User: A leucine sits beside an aspartate on a loop at the edge of this binding site. The target is the Cupin 2 conserved barrel domain protein from Paraburkholderia atlantica: MSNLTHDARATVIKVRPEREMATMQRLPYFVGISARTAGTTSLSMYMVVVPPGGHAEPHYHADYETAIYMLEGRIETRYGPGLRESVITGPGDFLFIPPGVPHQPFNLDANAAARAIVARNQANEHERVVPYDPSVDA

The starting design is a 70-residue minibinder: MEEVLKLAKLFIEYLEKKGTKASKGYAKIVSRHYDMIKEKPTQNRIDNFFEVKDFIIEKQNLDEFLKMVN

The predicted pose of the binder on its target:
Amino acid sequence: MSNLTHDARATVIKVRPEREMATMQRLPYFVGISARTAGTTSLSMYMVVVPPGGHAEPHYHADYETAIYMLEGRIETRYGPGLRESVITGPGDFLFIPPGVPHQPFNLDANAAARAIVARNQANEHERVVPYDPSVDA
Amino acid sequence: MEEVLKLAKLFIEYLEKKGTKASKGYAKIVSRHYDMIKEKPTQNRIDNFFEVKDFIIEKQNLDEFLKMVN
């Protein structure tokens, strides 16, 4: 009985985000796939919106990889010690950010939002960020 | 590399002369790229400048600038 019920619970799940996670002071985002929404154990995926001319705070992730696919707009991601390097991504570009690498995304468009899909090898939708002060590497 | 810095400086001055809020904001962005190339002129930093320049020219319809530097 329980084995049949357990096996039937392992199924294909569609998630449509209904609500922006607006409490994040840095960037609005919409959770898609996570442990909460889909029962994942190893991954999460969401859409982030960077407002016109907006940016996130400098940070890094100690333990997980981040993959990004640009849907719309143009983002300059500053990265590395002192945030002295950057990479620019636009629609169709993939970006990989290793664990431990400080980074800060900036929307280059003063008039339009940018949108990207973010995937991580962590199931929890609440990212664990470590704030990064670039002046310590000046 | 001096040619890239000269072009970047001309573009910054052009954006500041236009004087709109958007063009002044873009001038600040280009200024950061100028500073990065001046600090260390890597190919990545030079490529980033040209990508930013092309993006701004397209978004702000600045074909006049292209004629000015050709």

How do they meet?

Expert: The binder's second and third helices lie across the target's strands and adjoining loops, with binder Ile29 and Phe55 against that leucine, Leu108. All structures and binding outcomes here come from computation rather than measurement. Each binder mutant is compared with the baseline, the best design so far.

User: Does R32W with H33F leave the target bound more firmly than the baseline does?

Expert: No, less firmly, by prediction. On binder helix 2, Arg32 rests against target Arg78 and hydrogen-bonds to the target's Leu83 backbone, while His33 hydrogen-bonds to target Glu76. The mutant has no reliable pose, and neither mutation can be blamed alone.

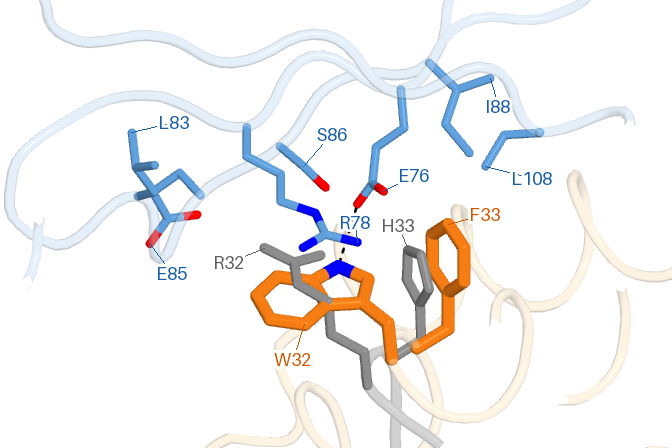
R32W and H33F near target Glu76, Arg78 and Leu83, with old side chains gray, new ones orange and target residues blue. Here and below, any dashes link polar atoms that lie close in one sampled model; the text follows the consensus of the predictions, so the two can differ.

User: Which direction does binding move with Q60M?

Expert: Predicted binding stays flat. Binder Gln60, on helix 3, only grazes target Asn111, and methionine finds no lasting contact. Binder Arg32 also loses its backbone hydrogen bond, at no evident cost. The baseline stays.

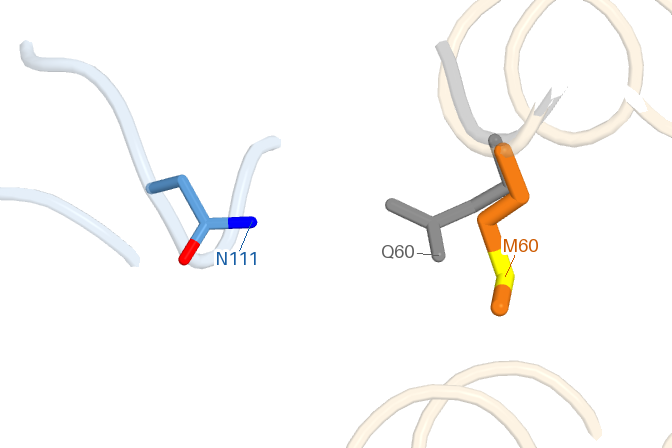
Q60M beside target Asn111.

User: Will F55H let the binder engage the target more strongly?

Expert: No, less strongly in the model. Binder Phe55, on helix 3, nestles against target Arg74, Leu108 and Asp109. Histidine is smaller and more polar, so it probably covers their nonpolar portions less well, though its placement is uncertain.

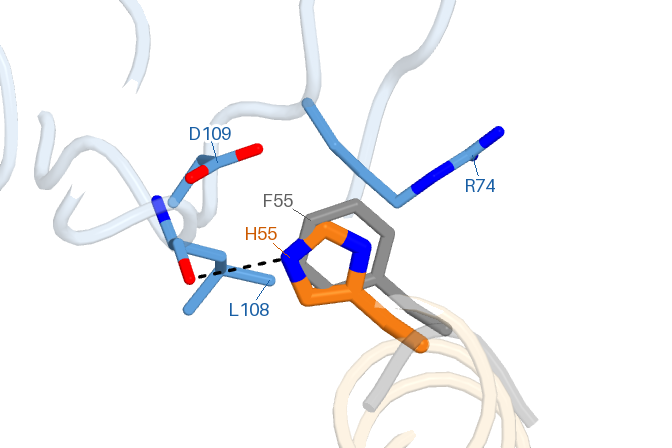
F55H among target Arg74, Leu108 and Asp109.

User: Is binding preserved, improved, or reduced following R32K and K59E?

Expert: Greatly reduced, the prediction says, with no dependable pose. Lysine keeps binder Arg32's charge but lacks its broad, flat end. On helix 3, K59E replaces a salt bridge partner of target Asp109 with a like charge, which may repel it.

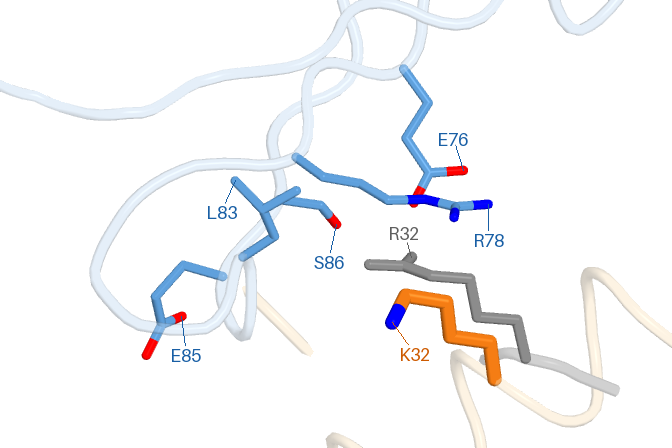
R32K near target Glu76, Arg78 and Leu83.

User: Does R32I with H33K hurt binding?

Expert: Yes, it badly hurts predicted binding. Isoleucine cannot reproduce arginine's hydrogen bond to target Leu83. Lysine could in principle pair with target Glu76, but no trustworthy pose shows this or separates the two effects.

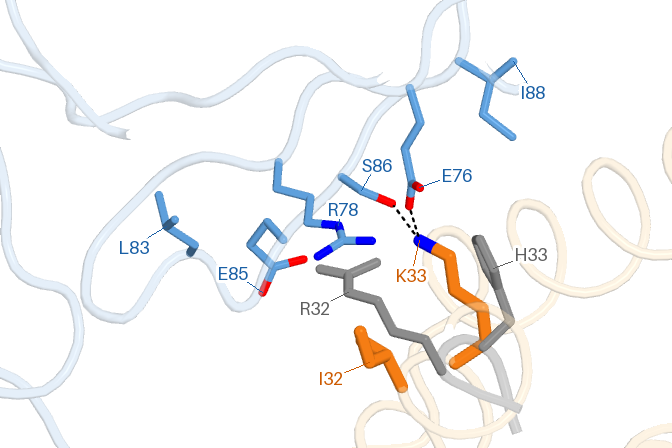
R32I and H33K near target Glu76, Arg78 and Leu83.

User: How do Y26W and N48Y affect the thermodynamic favorability of binding?

Expert: It is predicted to go down. Binder Tyr26, on helix 2, hydrogen-bonds to the target's Ala110 backbone. Binder Asn48, on helix 3, bonds to target Ser86 and touches target Ile88. Larger rings may disrupt either fit, but the mutant's arrangement is unresolved.

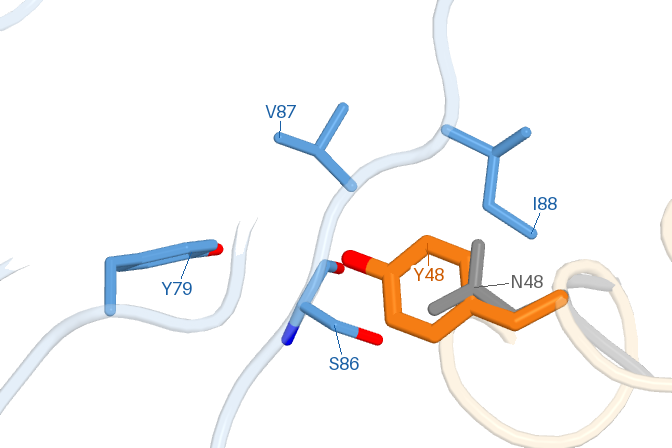
N48Y laid onto the baseline pose, near target Ser86, Val87 and Ile88.

User: I'm curious whether E51N leaves the target bound more firmly.

Expert: No, about as firmly, as modelled. On binder helix 3, Glu51's salt bridge with target Arg74 becomes a hydrogen bond, and contact with target Ile88 persists. The charge seems dispensable, but the mutation is not kept.

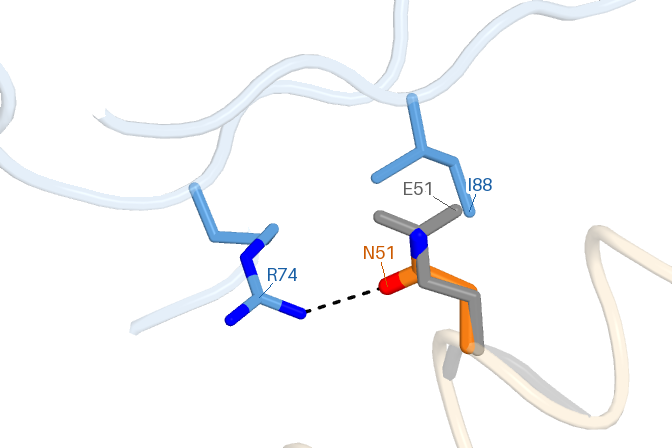
E51N beside target Arg74 and Ile88.

User: Which way does binding move with F55L?

Expert: Downward, in the prediction, and the pose becomes uncertain. Leucine is hydrophobic too, so the patch around target Leu108 apparently needs something more, perhaps phenylalanine's reach and flat face.

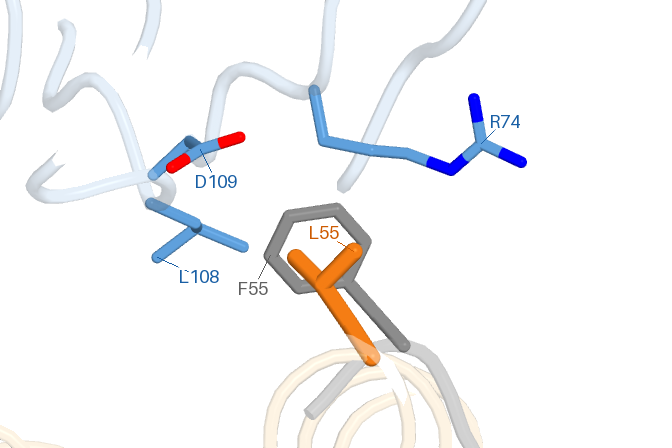
F55L among target Arg74, Leu108 and Asp109.

User: Will Y26M and H33R let the binder engage more strongly?

Expert: No, it is expected to engage about as strongly. Binder Arg33 forms a salt bridge with target Glu76 and touches target Ile88, but the backbone hydrogen bonds from binder Tyr26 and Arg32 disappear. Gains and losses may cancel, and the baseline stands.

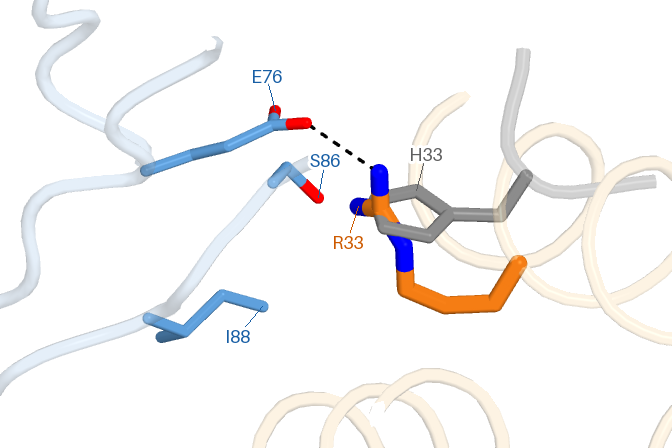
H33R near target Glu76, Ser86 and Ile88.

User: Is binding preserved, improved, or reduced following E39G?

Expert: Preserved, by computation. Binder Glu39, on helix 2, forms a salt bridge with target Arg84 that glycine cannot replace, suggesting this pair contributes little. The baseline is unchanged.

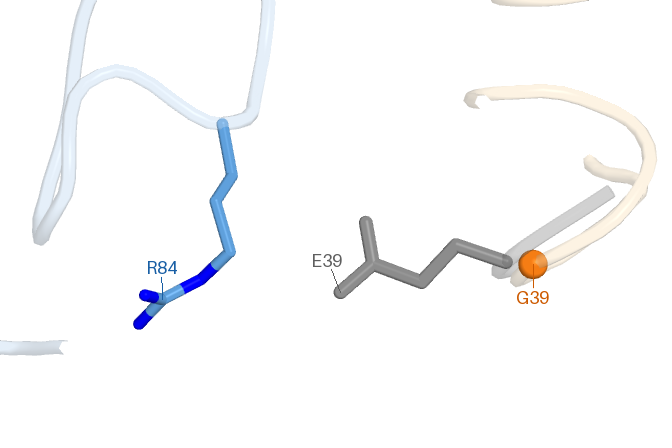
E39G beside target Arg84.

User: Do R45L and Q60R hurt binding?

Expert: Yes, predicted binding suffers severely, and no clear pose emerges. Binder Arg45, on helix 3, pairs with target Glu85 and hydrogen-bonds to the target's Arg84 backbone. Leucine can do neither. Since position 60 tolerates methionine, R45L is the likelier cause, though it is not isolated.

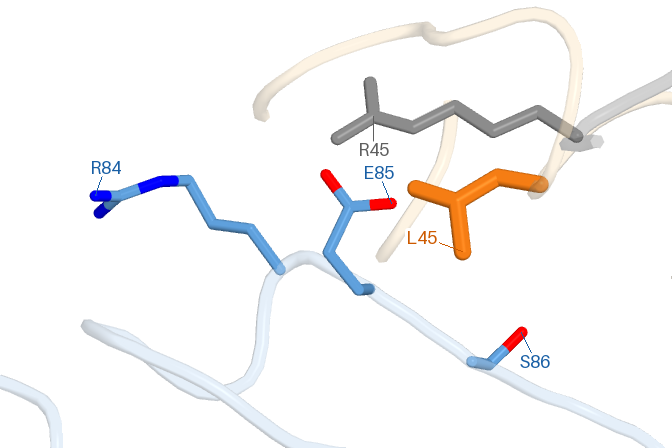
R45L near target Arg84, Glu85 and Ser86.

User: How is the favorability of binding affected by R32K and E39Q?

Expert: It falls steeply in the model, leaving the pose in doubt. Glutamine gives up the salt bridge to target Arg84, but glycine does so harmlessly. Suspicion therefore falls on binder Lys32, which may lie against target Arg78 less well than arginine does.

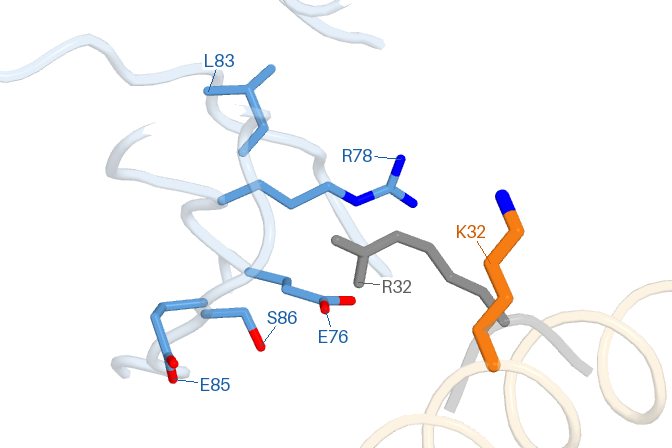
R32K near target Arg78, Leu83 and Ser86.

User: Do G25Y and N44S leave the target bound more firmly?

Expert: Yes, more firmly by prediction, and this mutant becomes the baseline. Binder Gly25, on helix 2, makes no stable contact, whereas tyrosine reaches target Gly53 and Ala110 and hydrogen-bonds to the target's Asn107 backbone. On helix 3, N44S loses a backbone bond to target Ser86 and merely brushes target Glu85. Binder Arg32 gains a hydrogen bond to that serine as binder Asn48 loses one. The tyrosine plausibly drives the gain, but the mutations come together.

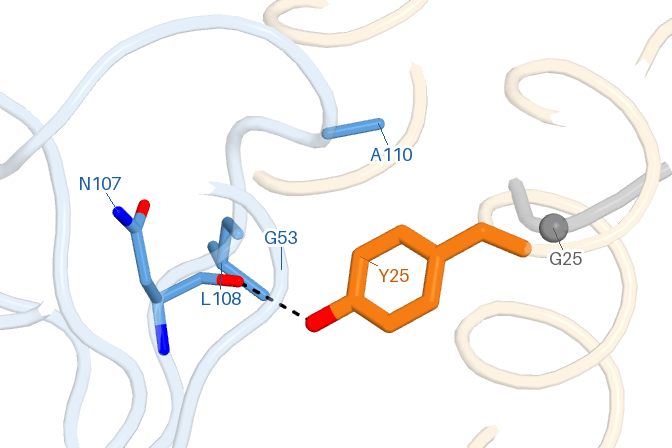
G25Y near target Gly53, Asn107 and Ala110.

User: Which direction does binding move with M1S?

Expert: Upward, as computed, so Ser1 joins the baseline. Neither residue at the binder's N-terminus contacts the target consistently. Binder His33 now also presses against target Glu76, but the contacts don't really explain the gain.

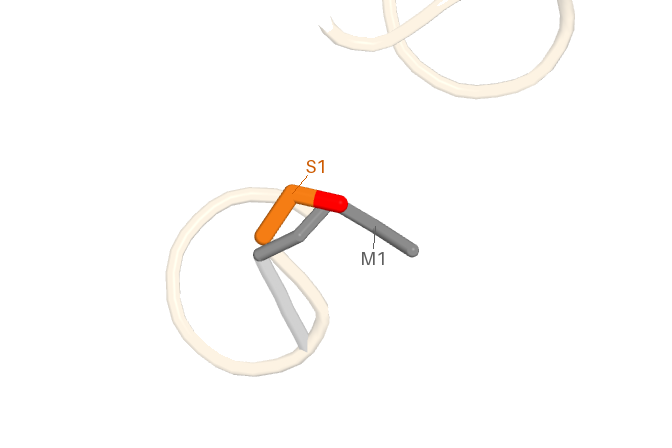
M1S, with no target residue close enough to draw.

User: Will Y25Q and E39M let the binder engage more strongly?

Expert: No, far less strongly in the prediction, with no credible pose. Glutamine lacks the ring that meets target Gly53 and Ala110, and methionine cannot form the salt bridge with target Arg84. Given the E39G result, losing binder Tyr25 probably matters more.

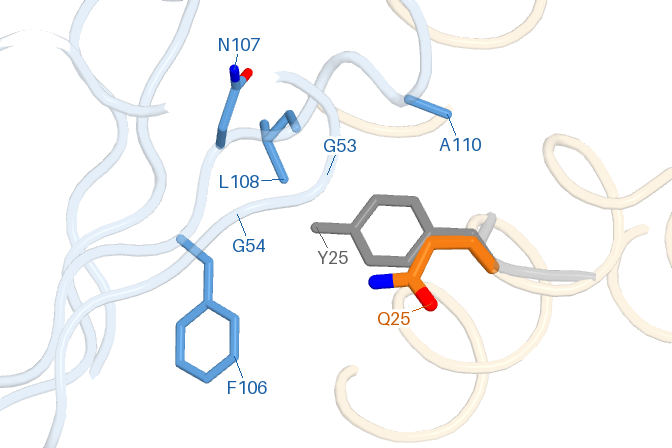
Y25Q laid onto the baseline pose, near target Gly53, Asn107 and Ala110.

User: Is binding preserved, improved, or reduced following E39Y and K59E?

Expert: Reduced, as modelled. Binder Tyr39 leans on target Arg84 in place of the salt bridge, while binder Glu59 sits near the equally negative target Asp109. Turning attraction into repulsion is the likely cost, although the tyrosine may contribute.

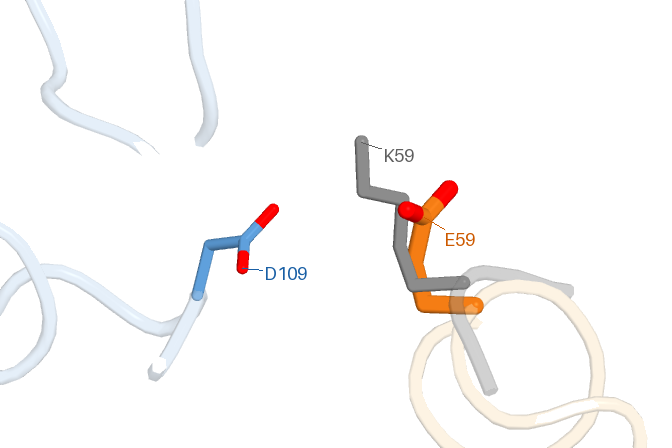
K59E beside target Asp109.

User: Does R32W alone hurt binding?

Expert: No, it is predicted to help, and it enters the baseline. Binder Arg32 has polar links to target Glu76, Leu83 and Ser86, but lies against positively charged target Arg78. Tryptophan instead spreads over target Arg78, Arg84 and Ser86, plausibly adding surface contact while relieving repulsion. Binder Asn48 regains its bond to target Ser86, while binder Glu39 and Arg45 lose their links to target Arg84. The earlier loss with R32W and H33F may thus reflect H33F or the different baseline.

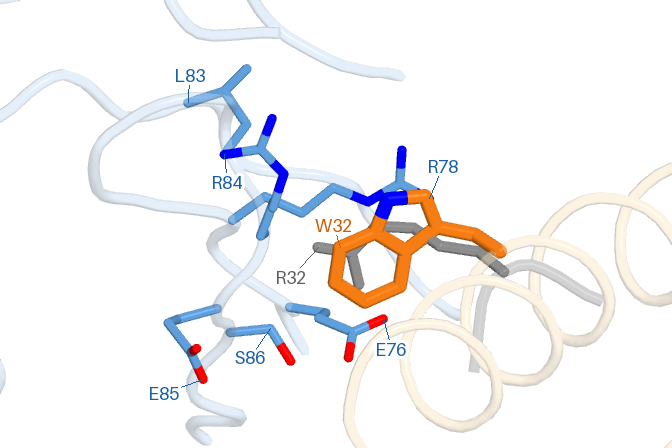
R32W near target Arg78, Arg84 and Ser86.

User: How does F55G affect the favorability of binding?

Expert: Predicted favorability drops sharply, and the binder cannot be placed reliably. Glycine removes the side chain covering target Arg74, Leu108 and Asp109, and may also loosen helix 3. The baseline keeps Phe55.

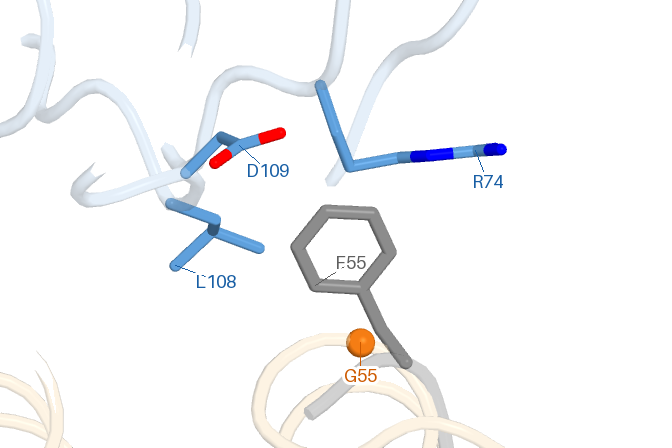
F55G laid onto the baseline pose, near target Arg74, Leu108 and Asp109.

User: Which design is best overall?

Expert: The one carrying M1S, G25Y, R32W and N44S, which has a confidently modelled interface and far better predicted binding than the start: SEEVLKLAKLFIEYLEKKGTKASKYYAKIVSWHYDMIKEKPTQSRIDNFFEVKDFIIEKQNLDEFLKMVN

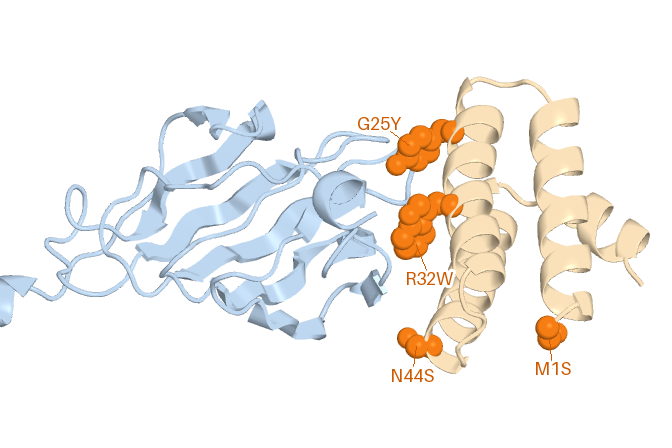
The final complex, with the target pale blue, the binder pale orange and the mutated side chains as orange spheres.

User: What does this target want from a binder?

Expert: The predictions favor aromatic side chains at three binder positions: Tyr25 against target Gly53 and Ala110, Trp32 across target Arg78 and Arg84, and Phe55 against target Leu108, which binder Ile29 also touches. Around them, the favored design keeps polar partners: binder His33 for target Glu76, binder Asn48 for target Ser86, and positive binder Arg45 and Lys59 for target Glu85 and Asp109. Support for those partners and for Tyr25 is less direct, since they change only in double mutants.

Binder positions 39, 51 and 60 appear more forgiving. The predictions argue against smaller or more polar residues at 55 and, more tentatively, against lysine or isoleucine at 32, losing the ring at 25 or the charge at 45, and placing an acid at 59.